A binder for this site must cover a patch of aromatic and aliphatic side chains while accommodating the charged groups, many of them acidic, around it. The target is a PLD phosphodiesterase domain-containing protein from Halobacteria, and the binder is a 94-residue helical minibinder. All structures and binding outcomes here are computed, and none is measured.

Target sequence: MTRAFTLPSNELAYFIGYTLIHADRVVLVSPWLSDVELRFPVNDQTSSRELLLSEAVAELTDTSITFLINGNEDHNDYIKSRVERNAKVIDVSDLHAKAVITDDWIYAGSANITRRGLLVNRELCKVVTNAHSDVNTYVKEELDIDL

Starting binder: DLRKAILAFLKNKKFRKELKKESKEVEKKLKDFMENGPNDEEAKKKLIKFVEKIYEKLYKFVKKNGGNDPLLKAAKALFESEIKFTKFVFDNLQ

Predicted starting complex, target first:
């Protein structure tokens, strides 16, 4: 039986950072995507600024990173240009899902990976264990996308 | 700074590989806890102690393999982050 825990919406930035550090592969599903500040998963308040998503993608080259975005929107052009050298970006025209997917953990919820989704809006965020064999199987079975 | 040290740690292939190996042990234990319980304070304490033992291995590995003071501080910070995740799972289990 798969168990879930509630992810407070203000901890999604931490959760994303956590997955980028600990997972071999991360698929980030967000129709609207911006270069958000991550709460890099440390408790130290002495850092001069937060790490941007694009910076984490560029620094963590041993992590396989894929973005699924809604490619029909011009507002994703900036973040796409910032991450595509170091991550795979796939345009999905009818994408409405919001998820962060690893071999072990699945965030699924209402929040886009944007400042509004992470900091402003009321969002519902849940994390479950990945009951599928890996990231690709989850994405195929749940979203009908072949990676 | 500490963030710079953490990034240097994560870009070191030997240290990153050891971190991932030990993270897999923790995640396996967390999944078993999530599926099988129990959800009480004694189980939480045991799980935190398990995570502490795992990251003692990481710290010793870094020290033995030429980690300087910034890299040892980075290992400690990554351990604290793993402890945070563990407590978070426990405190918010449905």
């Amino acid at each position: 039986m798969t168990r879930a825990f509630t992810l407070p919406s203000n901890e999604l930035a931490y959760f994303i950072g956590y997955t980028l550090i600990h997972a071999d592969r991360v698929v980030l599903v967000s129709p609207w995507l911006s270069d958000v500040e991550l709460r890099f998963p440390v408790n130290d308040q002495t850092s001069s600024r937060e790490l941007l998503l694009s910076e984490a993608v560029a620094e963590l080259t041993d992590t396989s990173i894929t973005f699924l975005i809604n490619g029909n929107e011009d507002h994703n052009d900036y973040i796409k240009s910032r991450v595509e050298r170091n991550a795979k970006v796939i345009d999905v025209s009818d994408l409405h899902a919001k998820a962060v997917i690893t071999d072990d953990w699945i965030y699924a919820g209402s929040a886009n990976i944007t400042r509004r989704g992470l900091l402003v809006n009321r969002e519902l965020c849940k994390v479950v264990t990945n009951a599928h064999s890996d990231v690709n199987t989850y994405v195929k079975e749940e979203l009908d996308i072949d990676l | 700074d500490l963030r710079k040290a953490i990034l240097a740690f994560l870009k070191n292939k030997k240290f990153r590989k050891e971190l991932k190996k030990e993270s897999k042990e923790v995640e396996k234990k967390l999944k078993d806890f999530m599926e099988n319980g129990p959800n009480d304070e004694e189980a939480k304490k045991k799980l935190i102690k398990f995570v502490e033992k795992i990251y003692e291995k990481l710290y010793k590995f870094v020290k033995k393999n030429g980690g300087n003071d910034p890299l040892l501080k980075a290992a400690k910070a990554l351990f604290e982050s793993e402890i945070k995740f563990t407590k978070f799972v426990f405190d918010n289990l449905q």

Initially, the binder's first helix lies against the target's Phe40, Leu51 and Leu60, its second runs past His22 and Trp105, and its fourth covers Phe5, Tyr14 and Tyr18. Each mutant is built on the best design so far, initially this one, and compared with it.

## Mutant 1: K11E, K13Q, E82N

Carrying K11E, K13Q and E82N, the binder is predicted to bind less well. Binder position 11 exchanges a salt bridge with the target's Glu59 for a like-charge approach, the likeliest cost. Position 13 still only grazes target Asp62, while Asn82 keeps the hydrogen bond to target Tyr18 but loses the packing. The changes are dropped.

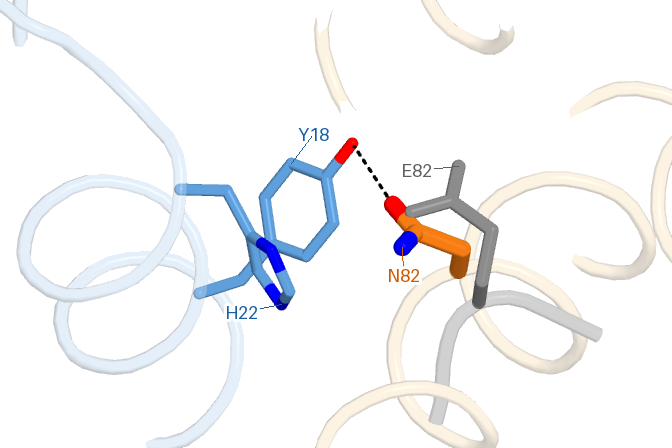
E82N near Tyr18 and His22, with the old side chain gray, the new one orange and target residues blue. Only one of the repeated predictions is pictured each time, with dashes for its possible hydrogen bonds; the text goes by what most predictions agree on, which may be fewer bonds.

## Mutant 2: K20A, A77D, V89N

Provided K20A, A77D and V89N are present, the binder's modelled hold loosens sharply, and no reliable pose emerges. Alanine cannot reproduce binder Lys20's salt bridge to target Asp24. The other changes put polar groups where the binder grazed target Pro41 and packed against Phe5. Any could be responsible, and none is kept.

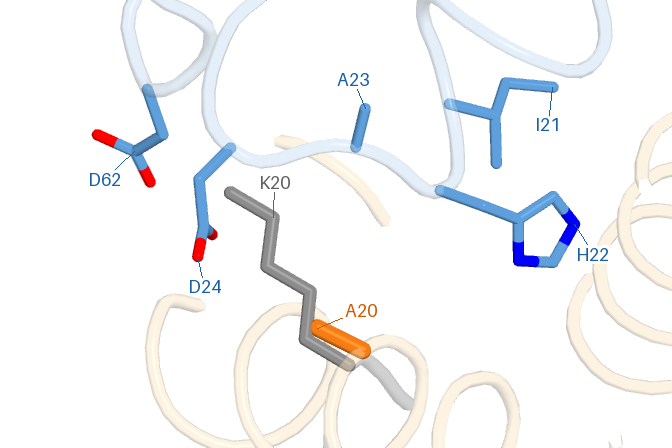
K20A laid onto the earlier pose, near target His22, Asp24 and Asp62.

## Mutant 3: I6L, R16L, K84L

Once I6L, R16L and K84L are made, binding is expected to stay about level. Binder Leu6 still covers target Phe40. Position 16 gives up hydrogen bonds to target Thr63 and the backbone of Leu20 and Ile21. Position 84 trades its salt bridge with target Glu11 for packing on Val42. These polar links appear replaceable, but the starting design stands.

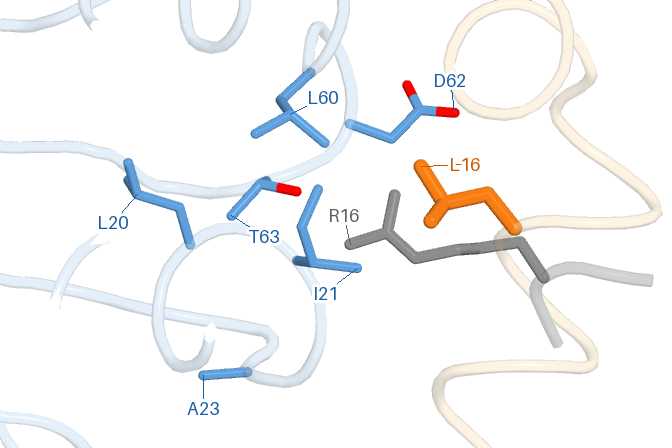
R16L beside target Leu20, Ile21, Leu60 and Thr63.

## Mutant 4: R16L, E35D, F88M

In the presence of R16L, E35D and F88M, predicted binding improves. Binder Met88 retains the phenylalanine's contacts with target Phe5, Leu7, Pro8 and Glu11 and adds Tyr14, perhaps because a flexible chain fits this surface better than a ring. Binder Leu16 and Asp35 make only glancing contact, although no change is tested alone. This becomes the best design so far.

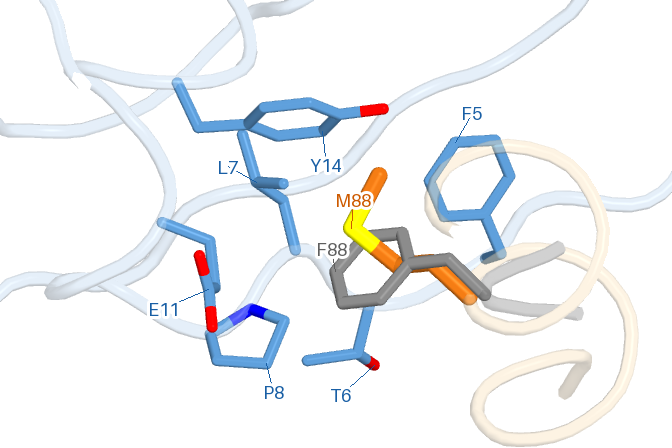
F88M among target Phe5, Leu7, Pro8, Glu11 and Tyr14.

## Mutant 5: K11E, L19E, L78E

With K11E, L19E and L78E, the binder is severely impaired in predicted binding and has no dependable pose. Binder Leu19 and Leu78 had packed against target His22 and Ile21, and burying carboxylates there would carry a desolvation cost. Position 11 also brings negative charge toward target Glu59. The mutant is discarded.

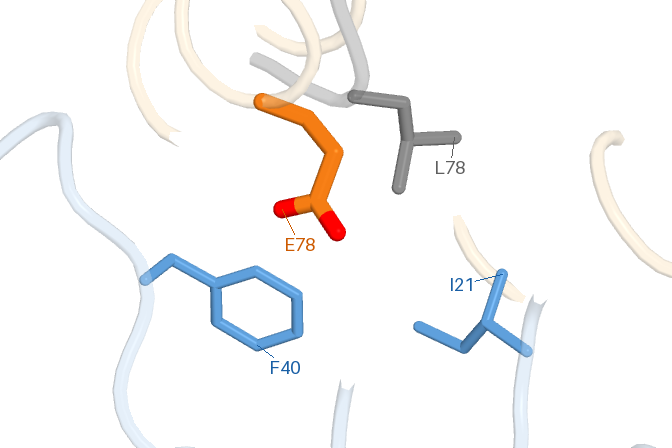
L78E laid onto the earlier pose, beside target Ile21 and Phe40.

## Mutant 6: D1E, G37L, E80M

When D1E, G37L and E80M are introduced, the computed grip on the target holds. Binder positions 1 and 37 lose, respectively, a marginal contact and a backbone hydrogen bond to target Arg3. Position 80 leaves target Val42 and just brushes Pro41. These contacts seem peripheral, and the changes are not retained.

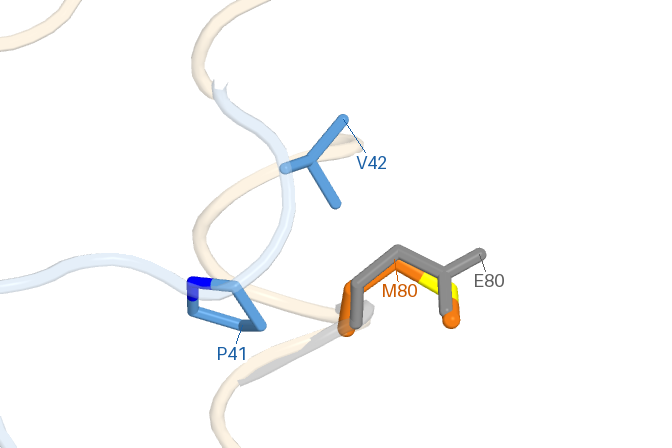
E80M next to target Pro41 and Val42.

## Mutant 7: L10M, K13R, F33P

With L10M, K13R and F33P made, binding is expected to fall steeply. The pose shifts, and binder Met10 leaves target Ile21 for Leu51 and Ala56. Binder Arg13 exchanges a salt bridge with target Asp62 for hydrogen bonds to Thr63 and the Ala23 backbone. Proline at 33 may distort the binder's second helix, and the backbone bond to target Arg3 disappears. All are rejected.

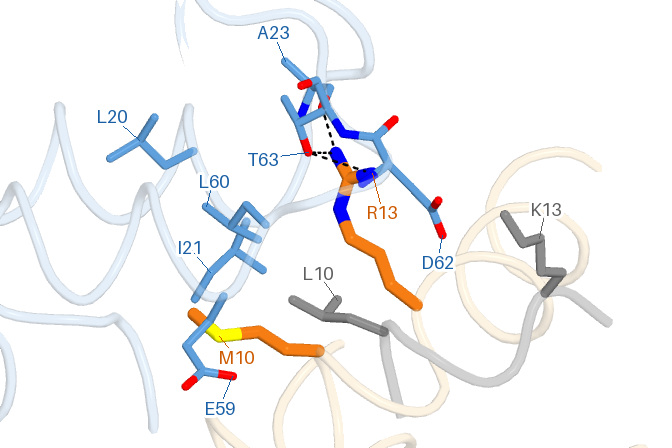
K13R and L10M near target Ile21, Leu60, Asp62 and Thr63, with the old binder laid onto the new pose.

## Mutant 8: L10K, K11P, D35N

In the presence of L10K, K11P and D35N, modelled binding appears greatly diminished. Binder Lys10 forms a salt bridge with target Glu59 but abandons the packing on Ile21 and Leu60, probably a poor exchange. Proline at 11 may also disrupt the first helix. Binder Asn35 gains a hydrogen bond to target Thr129, but the mutant is set aside.

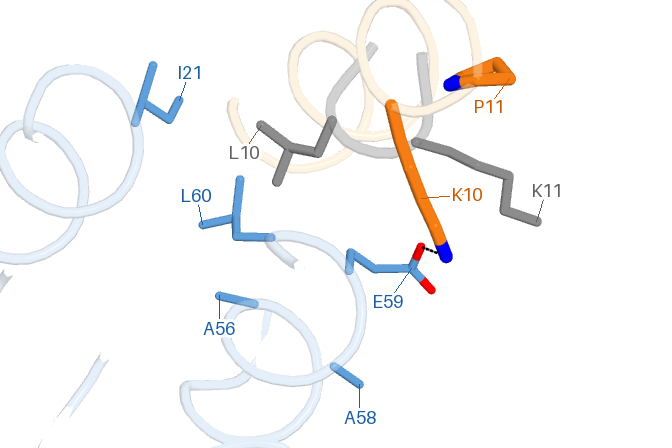
L10K and K11P near target Ile21, Glu59 and Leu60.

## Mutant 9: K13Y, S23R, E27Q

Carrying K13Y, S23R and E27Q, the binder has lower predicted affinity. Binder Tyr13 packs on target Leu60 but forfeits the Asp62 salt bridge, and Arg23 loses serine's hydrogen bond to target His22. Binder Gln27 still bonds to target Tyr18 and Trp105 without placing like charge near Asp104, so the other changes are likelier causes. None is carried forward.

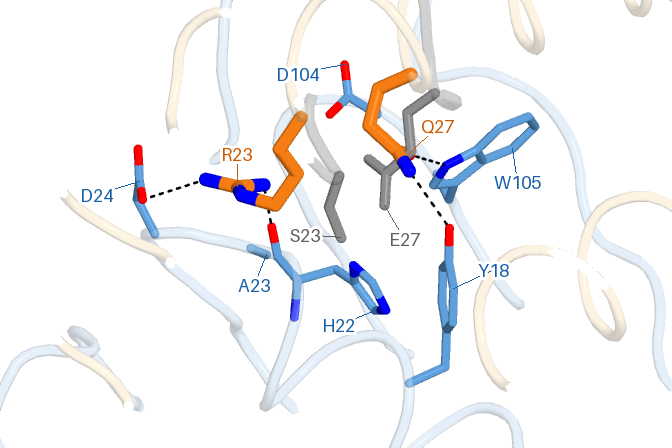
E27Q and S23R near target Tyr18, His22, Asp104 and Trp105.

## Mutant 10: I6V, L10I, L16M

Provided I6V, L10I and L16M are present, the binder's hold is predicted to stay much the same. Binder Ile10 preserves the packing on target Ile21, Glu59 and Leu60. Binder Val6 moves from target Phe40 to Pro41, and Met16 settles against Ile21. These conservative exchanges seem tolerated, but the best design so far stands.

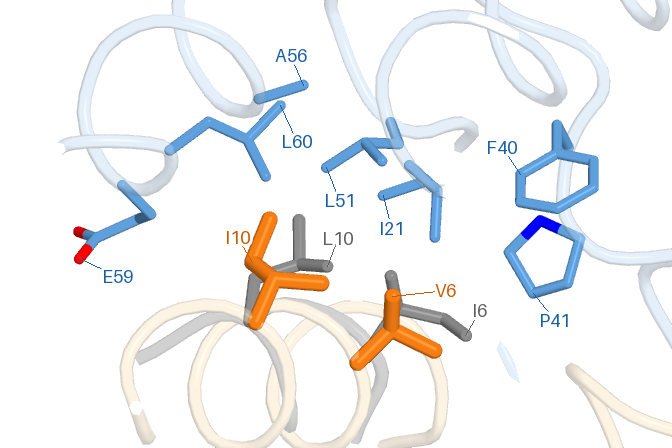
L10I and I6V near target Ile21, Phe40, Pro41 and Leu60.

## Mutant 11: L2T, K20H, F85L

Once L2T, K20H and F85L are made, expected binding remains roughly level. Binder Leu85 loses packing on target Phe5 and Tyr14 but keeps Phe15, Tyr18 and Trp105, suggesting that a ring is not essential. Binder His20 still bonds to the target's Ala23 backbone, while Thr2 only skims Val42 and Asp44. The changes are not adopted.

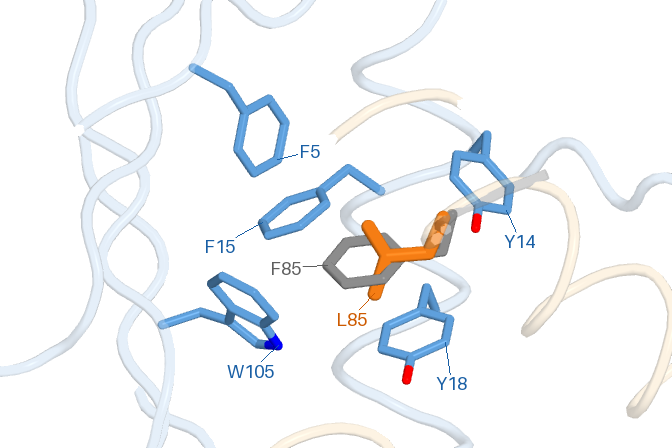
F85L among target Phe5, Tyr14, Phe15, Tyr18 and Trp105.

## Mutant 12: I6L, G37W, N92S

In the presence of I6L, G37W and N92S, computed binding appears essentially unaffected. Binder Leu6 reaches target Leu51 as well as Phe40, and Trp37 finds no lasting partner. Binder Ser92 keeps contact with target Phe5 but loses the backbone hydrogen bond to Thr6. Gains and losses may offset each other, and nothing is retained.

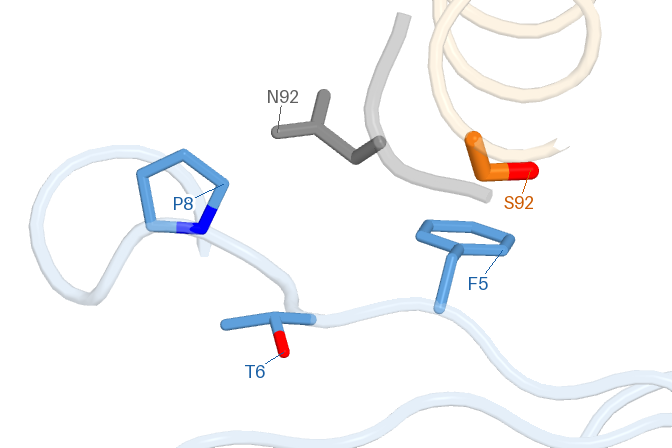
N92S beside target Phe5, Thr6 and Pro8.

## Mutant 13: L10N, E80Y, M88A

Carrying L10N, E80Y and M88A, the binder is predicted to bind far more weakly, with no trustworthy pose. Asparagine puts a polar amide where the binder covered target Ile21 and Leu60, and alanine is too short to span Phe5 to Tyr14. Weakening both patches could explain the result, though binder Tyr80, replacing a contact with target Val42, may contribute. The mutant is discarded.

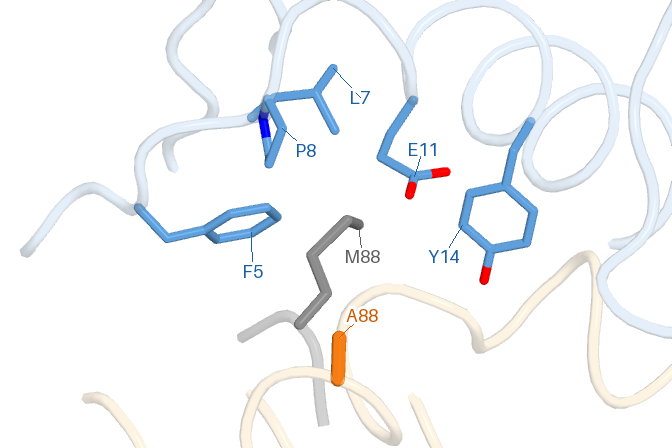
M88A laid onto the earlier pose, facing target Phe5, Pro8 and Tyr14.

## Mutant 14: D1T, K20L, S81I

When D1T, K20L and S81I are present, the modelled hold loosens. Binder Thr1 makes no stable contact, and Leu20 cannot hydrogen-bond to target Thr63 or the Ala23 backbone. Binder Ile81 adds packing on target Tyr14, Tyr18 and Phe40, yet binder Leu19 and Ser23 lose interactions with His22. The larger side chain may wedge the surfaces apart. The changes are dropped.

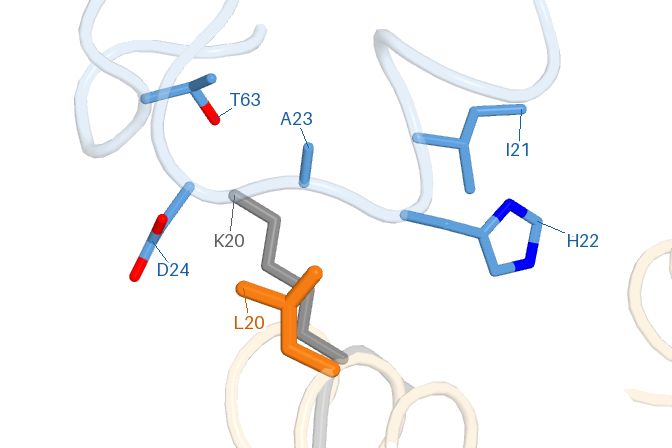
K20L near target His22, Ala23, Asp24 and Thr63.

## Mutant 15: L2F, L7F, L93Y

Once L2F, L7F and L93Y are introduced, binding is expected to change little. Binder Phe7 spreads across target Phe40, Leu51, Glu59 and Leu60, but Phe2 loses hold of target Val42 and Asp44, and Tyr93 leaves target Arg3. The rings seem to redistribute contact without net benefit, so they are not kept.

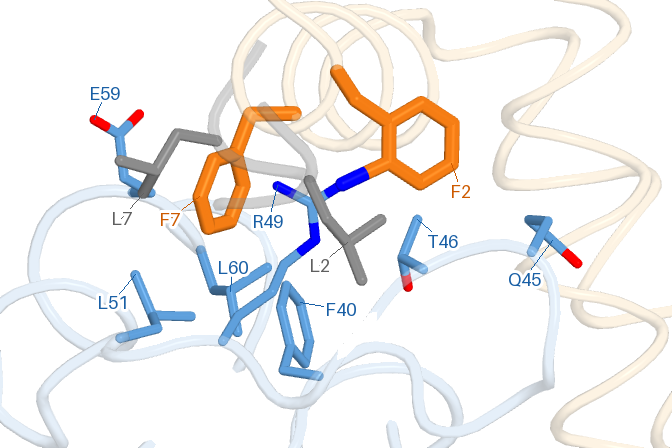
L7F and L2F near target Phe40, Arg49, Leu51 and Leu60.

## Mutant 16: L10I, E80L, Q94I

In the presence of L10I, E80L and Q94I, predicted binding is enhanced. Binder Ile94 loses glutamine's hydrogen bond to target Thr6, keeps the backbone pairing with Ala4, and adds packing on Phe5 and Lys126. Binder Ile10 adds target Ala56, while Leu80 only brushes Pro41. L10I and E80M each appeared in neutral mutants, which points toward Q94I without isolating it. All three changes are kept.

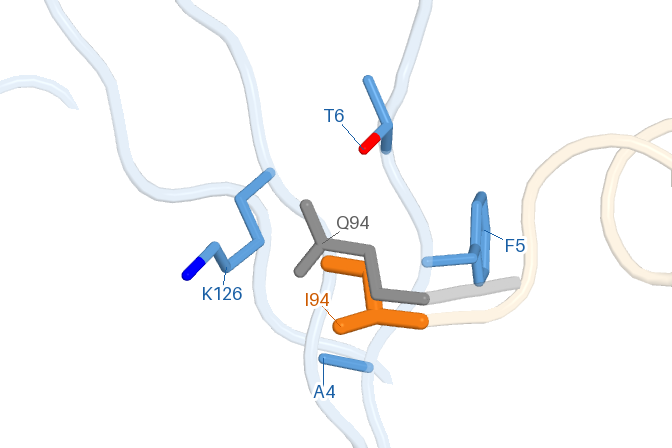
Q94I against target Ala4, Phe5, Thr6 and Lys126.

## The resulting design

Mutant 16 is the best design overall, carrying L10I, R16L, E35D, E80L, F88M and Q94I. Its modelled interface is confident, and it is predicted to bind better than the starting design.

Final binder: DLRKAILAFIKNKKFLKELKKESKEVEKKLKDFMDNGPNDEEAKKKLIKFVEKIYEKLYKFVKKNGGNDPLLKAAKALFLSEIKFTKMVFDNLI

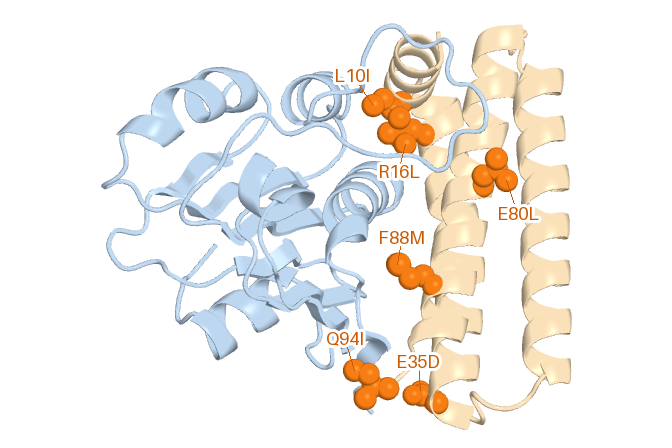
The final complex, with the target pale blue, the binder pale orange and side chains that differ from the start as orange spheres.

Although changes were always tested together, the predictions favor nonpolar coverage of two target patches. Around Ile21 and Leu60, they favor leucine or isoleucine at binder position 10, supported by leucine at 78. Across Phe5, Tyr14, Tyr18 and Trp105, they favor phenylalanine or leucine at binder position 85, methionine at 88, valine at 89 and a terminal isoleucine whose backbone pairs with target Ala4.

Around these patches, the models favor lysine at binder positions 11 and 13, facing target Glu59 and Asp62, a hydrogen-bond donor at 20, and small serines at 23 and 81. Binder positions 6, 16 and 84 appear more permissive. The features to avoid are those found in mutants with weaker predicted binding: polar or charged groups on the nonpolar patches, glutamate facing target Glu59, truncation at binder position 88, and proline within the binding helices.